Engineer: The binder covers a patch of strands and loops on a bacterial Big-1 domain-containing protein.

The target sequence is MWVALLKPGKYDVIIDMDRDGKYTLGTDYIDAGINSSGQQVKEAGFVVSGTFPPIRLVLSADPPVLNANEQTVILAQVQTNTGLPVPGVTVRFSIIGGQGGQLSADTATTNSGGIAQVNLAATQPNTNLVIQGAVTHEGQSAQAQVDVRVRAFGELQATFR

The starting binder is SPPIFRAKIVSVVDIRDKDNRPAARVRVEVGGIIYEGVMKDPELIRLTKEQANLGLPIYLRPQ

Predicted structure:
């Protein structure tokens, strides 16, 4: 689900100066570039940049090693390049390697901490599942991969004397 | 009338603009998405920092 997009450009800033009503224009501060004498003195109060900051994606599996017919959780963490979480964005998941994996969903949306998750079920033993996550947001993109190892049956197949 | 967006303040960081004048880089969350912009008015920057310290929002109206 897409959320309302704040377009790049110029914005007036309104601050609800709650209860005290101390400003000449009522209870709210409005930065419209007008001084107390009513004269236009400045530009817009807030200029949203033309670009969203670069983002990054970290993909992990908990646990990263399974037996056949088990499940794990694939976690995708989306942050700006400065480490701020990016909530409310859709991460696309796919299996790009291995056999017998199935994702509970192709997409998930990041929560307030910038984390999206899906479940991965493993049905075939002795395989290495490679899961890819991808996100595109406000012209920024990131991809990441994580491996999930599915053990061989019986472990006896790897035993030599 | 133009829409007004309720914006949760994520950060307010002092910077210098292209002309080496004081400004602030402000990051806000609107509808679960983080946006970044620049404020140049010193009084607005001060008030925005106060709102952030109190956990209160600012409201944005497109010009």
């Amino acid at each position: 689900m897409w959320v309302a997009l704040l377009k790049p450009g110029k914005y007036d800033v309104i601050i609800d100066m709650d209860r005290d009503g101390k400003y000449t224009l009522g209870t709210d501060y409005i930065d419209a570039g007008i001084n107390s004498s009513g004269q236009q003195v400045k530009e817009a109060g807030f200029v949203v940049s033309g670009t969203f900051p670069p983002i990054r994606l970290v993909l992990s599996a908990d646990p990263p090693v399974l037996n056949a017919n088990e499940q794990t959780v694939i976690l995708a963490q989306v942050q700006t390049n400065t480490g701020l979480p990016v909530p409310g964005v859709t991460v696309r998941f796919s299996i790009i390697g291995g056999q017998g994996g199935q994702l509970s969903a192709d997409t998930a949306t990041t929560n307030s901490g910038g984390i999206a998750q899906v479940n991965l079920a493993a049905t075939q033993p002795n395989t290495n599942l490679v899961i890819q996550g991808a996100v595109t947001h406000e012209g920024q993109s990131a991809q990441a991969q994580v491996d999930v190892r599915v053990r061989a049956f019986g472990e006896l197949q790897a035993t030599f004397r | 009338s133009p829409p007004i967006f309720r914006a949760k303040i994520v950060s307010v960081v002092d910077i210098r603009d292209k002309d080496n004048r004081p400004a602030a880089r402000v990051r806000v969350e609107v509808g679960g998405i983080i946006y970044e912009g620049v404020m140049k008015d010193p009084e607005l920057i001060r008030l925005t920092k106060e709102q952030a310290n109190l956990g209160l929002p600012i409201y944005l109206r497109p010009q």

How does it sit there?

Analyst: Its third and fourth strands pair with target backbone, while its helix rests on hydrophobic side chains. All structures and binding effects here are model predictions, not experimental findings.

Engineer: The first variant puts phenylalanine in place of the binder's Arg27, which touches target Leu84, and leucine in place of Glu36, which hydrogen-bonds through its backbone to target Ser49.

Analyst: The pair is computed to be favorable and enters the working design. Phe27 meets target Phe52 and Pro87, while Leu36 keeps the Ser49 bonds and adds backbone pairing with Gly50. Nonpolar side chains probably suit this greasy patch, though neither change can be credited separately.

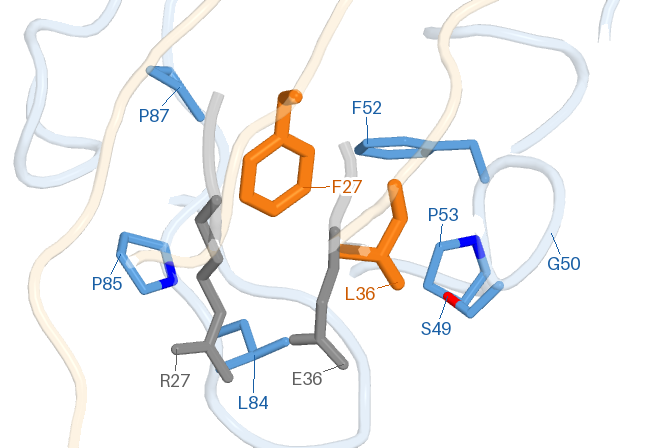
Phenylalanine in place of Arg27 and leucine in place of Glu36 near Ser49, Phe52 and Pro87, with old side chains gray, new ones orange and target residues blue. Here and below, any dashes link polar atoms that lie close in one sampled model; the discussion ignores those that don't recur across predictions.

Engineer: What about methionine in place of Val26, on the second strand against target Phe46?

Analyst: The calculation is indifferent, so valine stays. Methionine touches the same ring, and its length apparently adds little.

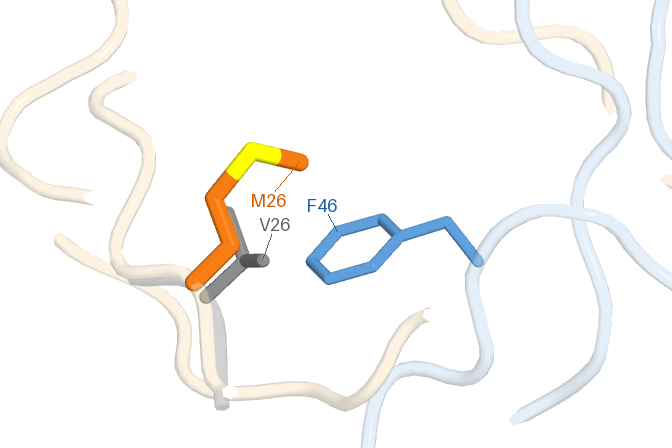
Methionine in place of Val26, beside target Phe46.

Engineer: Third-strand Tyr35 hydrogen-bonds to the backbone of target Leu5 and Leu6 and touches Leu6, Val48 and Thr51. Phenylalanine in its place?

Analyst: That is computed to be neutral and is not kept. The ring still contacts both leucines without the hydrogen bonds, suggesting the hydroxyl is dispensable.

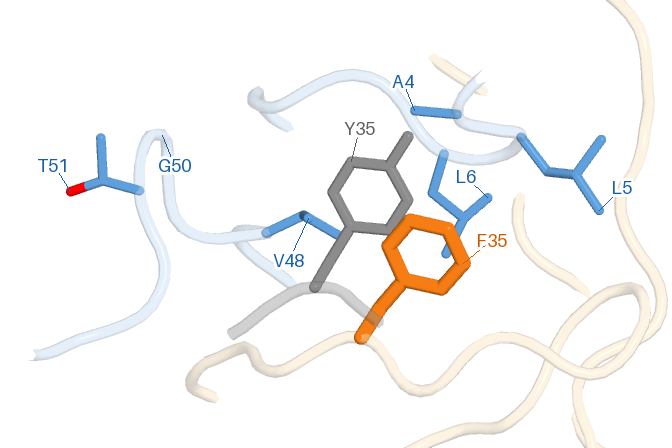
Phenylalanine in place of Tyr35, near target Leu5, Leu6 and Val48.

Engineer: Take valine in place of Ile34, which contacts target Phe52 and His137, with arginine in place of Lys40, a loop residue grazing target Glu43 and Gly45.

Analyst: Neither favored nor disfavored, so both are dropped. Val34 pairs with the backbone of target Phe52 and touches Glu138, but binder contacts with Pro87 fade, perhaps offsetting that. Arg40 only brushes Gly45.

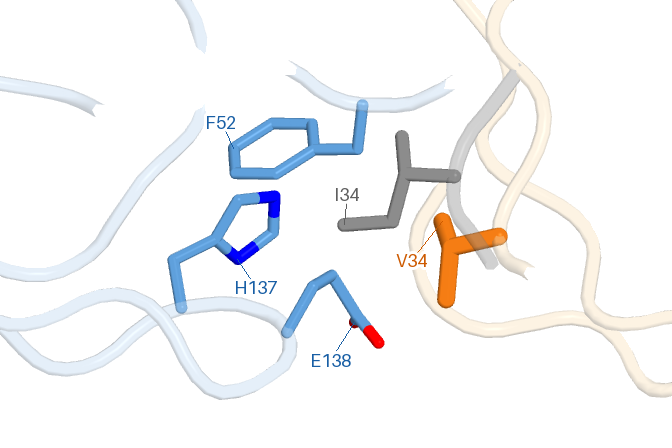
Valine in place of Ile34, near target Phe52, His137 and Glu138.

Engineer: How about tyrosine in place of first-strand Phe5, against target Leu5, Leu6 and Tyr11, plus phenylalanine in place of fourth-strand Pro62, also against Tyr11?

Analyst: The result is level, and neither is adopted. Tyr5 keeps only the leucines, while Phe62 adds target Lys7 and Gly9 without a net predicted benefit.

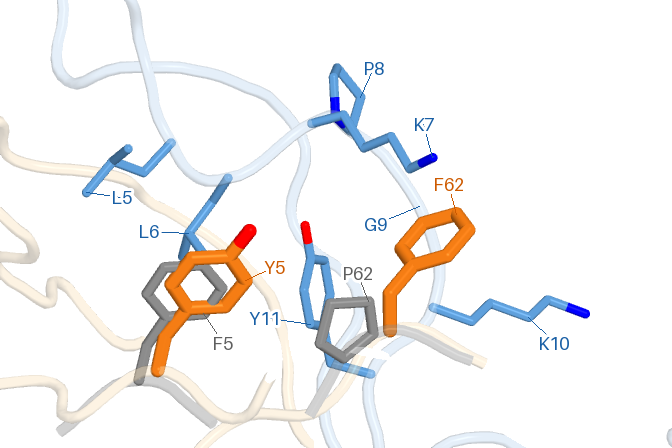
Tyrosine in place of Phe5 and phenylalanine in place of Pro62, around target Leu6, Lys7 and Tyr11.

Engineer: And valine in place of Pro62, at that Tyr11 contact?

Analyst: It is computed to be neutral, so proline remains. Valine touches the same target ring, which seems not to require proline.

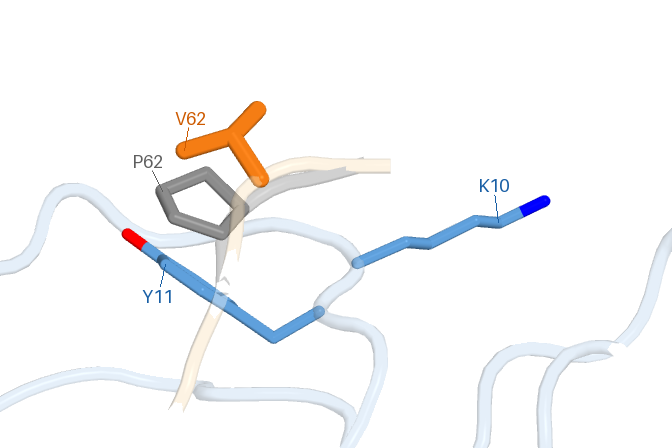
Valine in place of Pro62, beside target Lys10 and Tyr11.

Engineer: Fourth-strand Tyr59 pairs with and leans on target Ile14, and hydrogen-bonds to the Gly21 backbone. What does phenylalanine in its place do?

Analyst: The calculation has no preference, and tyrosine stays. Phenylalanine holds Ile14 and meets target Lys22 and Tyr23, possibly making up for the lost Gly21 bond.

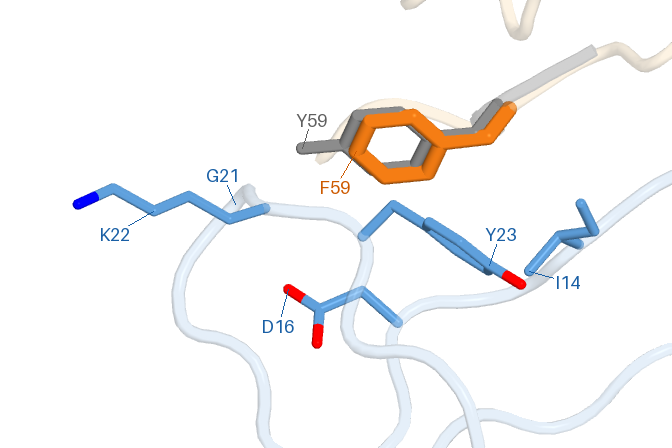
Phenylalanine in place of Tyr59, near target Ile14, Lys22 and Tyr23.

Engineer: Consider leucine in place of Val10, on the first strand against target Pro87.

Analyst: Leucine is favored by the calculation and carried forward. It still touches Pro87, while binder Val13 gains target Leu84 and binder Phe27 gains Leu84 and Val86. The longer side chain may settle the binder against this hydrophobic loop.

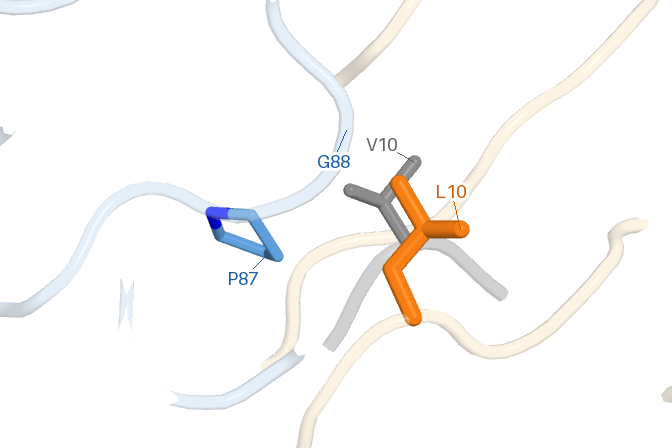
Leucine in place of Val10, beside target Pro87 and Gly88.

Engineer: Third-strand Gly37 only skims the target from Phe46 to Ser49. Asparagine in its place?

Analyst: That is computed to be unfavorable, so glycine stays. Asparagine contacts target Phe46 and hydrogen-bonds to the Val47 backbone, but binder Val26 loses Phe46, and binder Val13 and Phe27 lose Leu84. The added side chain probably crowds a close fit.

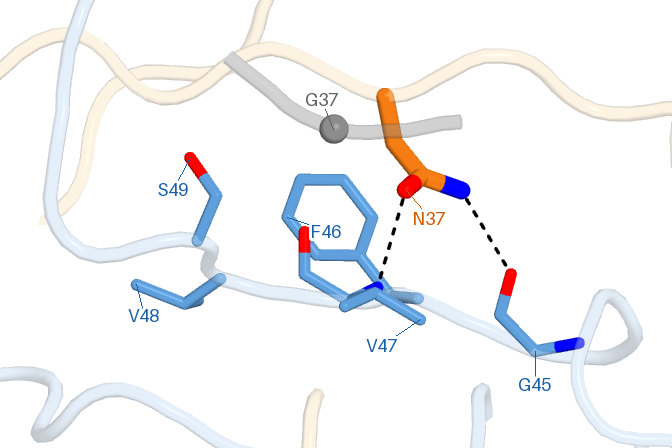
Asparagine in place of Gly37, beside target Phe46 and Val47.

Engineer: Now take tryptophan in place of Tyr35, with its bonds to target Leu5 and Leu6, and methionine in place of Arg61, which pairs with and salt-bridges target Asp12.

Analyst: The calculation disfavors the combination, and it is discarded. Trp35 touches target Leu5, Leu6 and Thr51 without hydrogen bonds. Met61 keeps the backbone pairing but cannot form the salt bridge. Ring bulk, lost charge or both could be responsible.

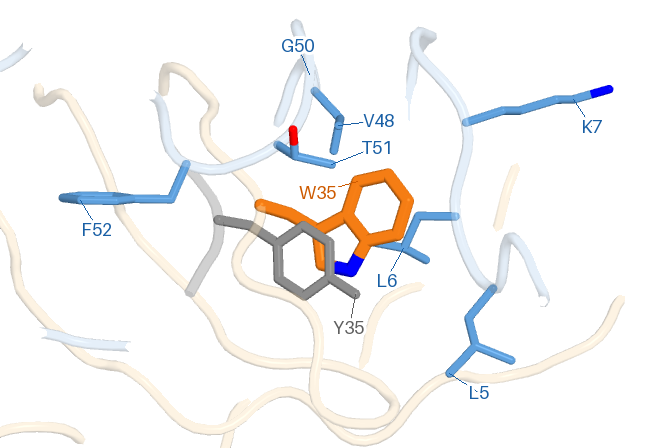
Tryptophan in place of Tyr35, near target Leu5, Leu6 and Thr51.

Engineer: The binder's terminal Gln63 pairs with target Lys10, touches Ala44 and hydrogen-bonds to Asp12. What about histidine in its place?

Analyst: It is computed to be neutral and is set aside. Histidine preserves those interactions and adds target Tyr11, so either polar side chain seems adequate.

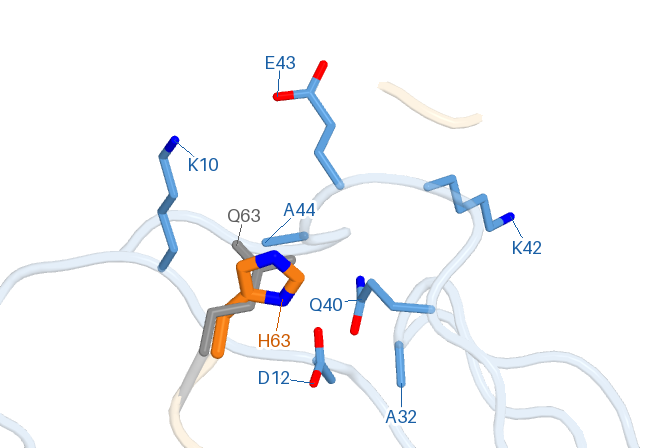
Histidine in place of Gln63, near target Lys10, Asp12 and Ala44.

Engineer: Suppose tyrosine goes in place of Phe5, by target Leu5, Leu6 and Tyr11, and arginine in place of Phe27, which contacts target Phe52, Leu84, Val86 and Pro87.

Analyst: This variant is disfavored by the calculation and dropped. Tyr5 touches target Ala4, Leu6 and Tyr11, but Arg27 finds no stable partner, and neighboring binder residues release Leu84 and Pro87. Losing that hydrophobic cluster is a plausible cause, though the changes are not separated.

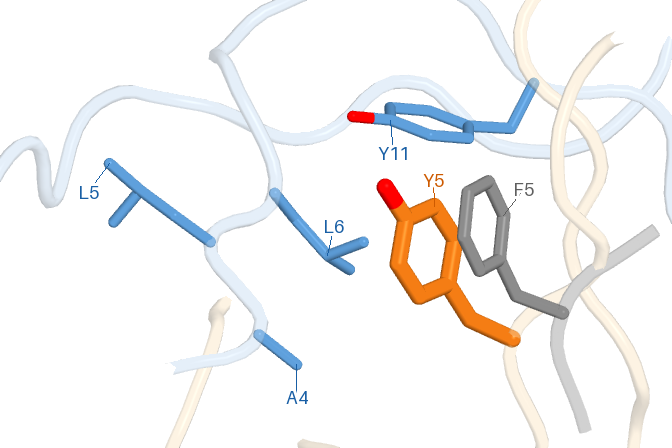
Tyrosine in place of Phe5, near target Ala4, Leu6 and Tyr11.

Engineer: Third-strand Val38 pairs with the backbone of target Val47. How does threonine in its place fare?

Analyst: It is computed to be favorable and joins the working design. The pairing is unchanged, and a salt bridge appears elsewhere, between binder Glu50 and target Arg19. Threonine keeps a branched shape suited to strands while adding polarity, but the local contacts do not explain the gain.

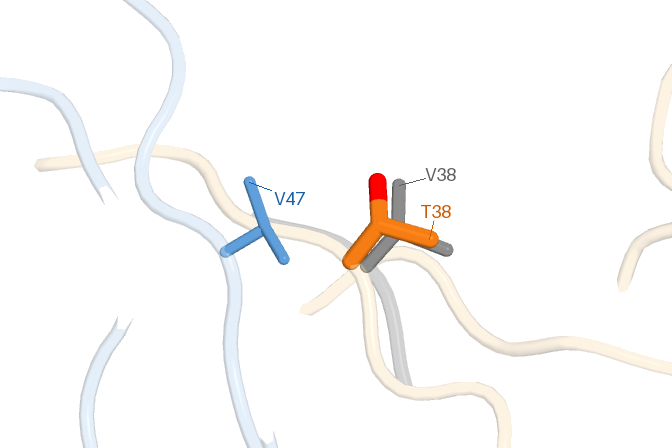
Threonine in place of Val38, beside target Val47.

Engineer: In the binder's helix, Leu44 rests on target Val13, Tyr29, Asp31 and Gly45. Tyrosine in its place?

Analyst: The prediction holds level, so leucine stays. Tyrosine exchanges target Gly45 for Ile15, and the bridge to Arg19 disappears. The site seems to accept a ring without rewarding it.

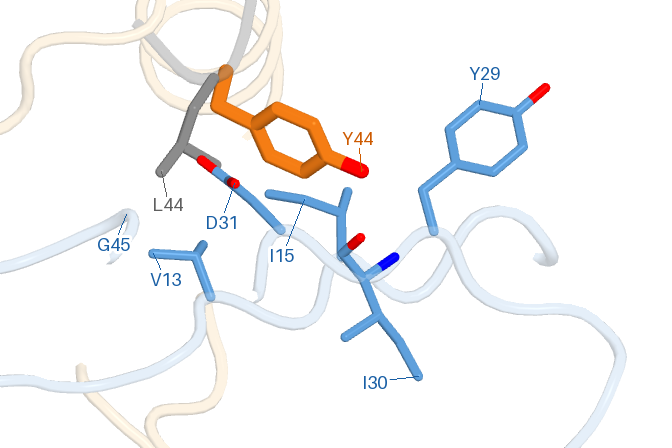
Tyrosine in place of Leu44, among target Val13, Ile15, Tyr29 and Asp31.

Engineer: Another variant has tyrosine in place of Phe5, here touching target Leu5 and Leu6, and lysine in place of third-strand Ile33, which only grazes target Val3 and Glu138.

Analyst: Together they are favored by the calculation, and both are kept. Tyr5 contacts target Leu6 and Tyr11, and Lys33 forms a salt bridge with Glu138. That charge pairing may help, but tyrosine appears in neutral, unfavorable and favorable pairs, never alone, so the credit stays shared.

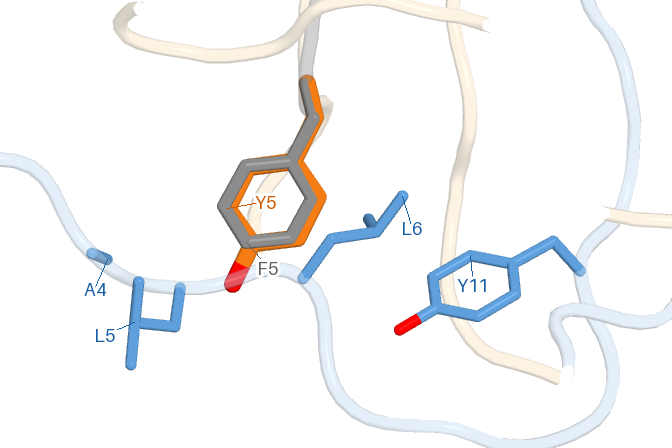
Tyrosine in place of Phe5, beside target Leu5, Leu6 and Tyr11.

Engineer: What about glutamate in place of Arg25, on the second strand against target Leu84?

Analyst: Reversing the charge is computed to be neutral, and arginine remains. Glutamate also touches Leu84, suggesting the contact relies on the side chain's carbon portion.

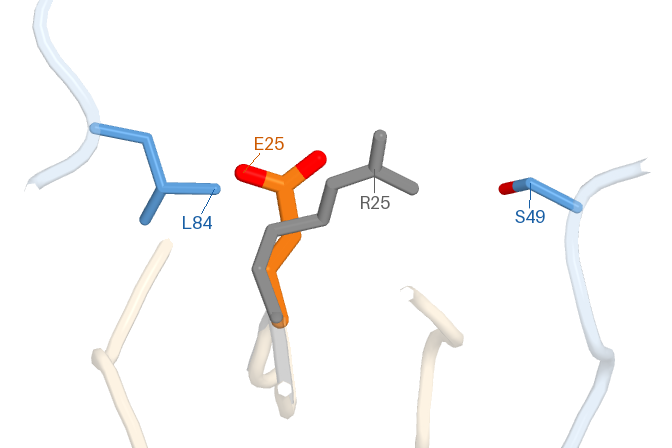
Glutamate in place of Arg25, near target Ser49 and Leu84.

Engineer: Combine tyrosine in place of Leu44, at its site around target Val13 and Tyr29, with glutamine in place of Pro62, against target Tyr11.

Analyst: The calculation favors neither version, so the working design stands. Tyr44 retains only target Val13, while Gln62 keeps Tyr11. New contacts elsewhere, including binder Met39 with Val13, may compensate.

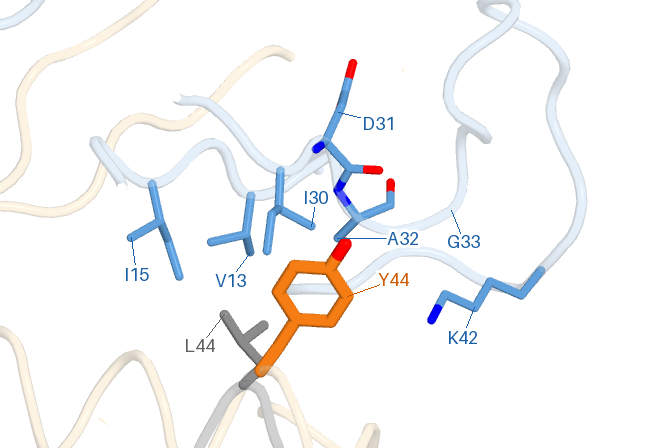
Tyrosine in place of Leu44, near target Val13, Ile15 and Asp31.

Engineer: And glutamine in place of Pro62 by itself, beside target Tyr11?

Analyst: It is computed to be neutral and is not kept. Glutamine maintains that contact, as valine and phenylalanine do, so the position appears permissive.

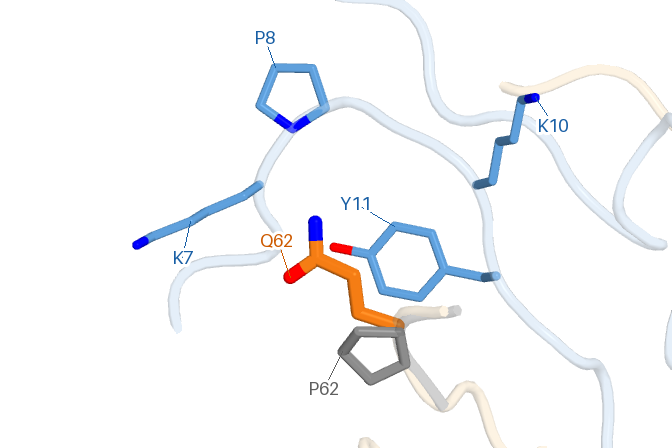
Glutamine in place of Pro62, near target Lys10 and Tyr11.

Engineer: Which design comes out best overall?

Analyst: The one carrying Tyr5, Leu10, Phe27, Lys33, Leu36 and Thr38. It is computed to be far more favorable than the start, with a confidently predicted interface.

Its sequence is SPPIYRAKILSVVDIRDKDNRPAARVFVEVGGKIYLGTMKDPELIRLTKEQANLGLPIYLRPQ

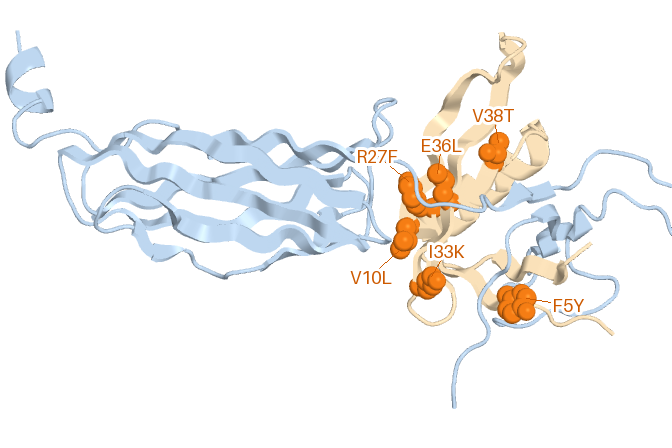
The final complex, with the target pale blue, the binder pale orange and side chains that differ from the start as orange spheres.

Engineer: So what does this target want from a binder?

Analyst: The predictions favor backbone pairing from binder positions 36 and 38 to target Ser49 and Val47, and from 59, 61 and 63 to target Ile14, Asp12 and Lys10. They favor hydrophobic cover over target Phe52, Leu84, Val86 and Pro87, supplied by binder Leu10, Phe27 and Leu36. Binder Tyr5 and Tyr35 set rings against target Leu6, while nonpolar Val26 and Leu44 cover target Phe46 and Val13.

Threonine is preferred to valine at binder position 38, and positive charges at 33 and 61 match target Glu138 and Asp12, although neither charge is tested alone. Binder positions 25, 62 and 63 tolerate the alternatives tried. The predictions argue against crowding Gly37 with asparagine and, less certainly because the changes come in pairs, against arginine at 27 or tryptophan at 35 together with methionine at 61.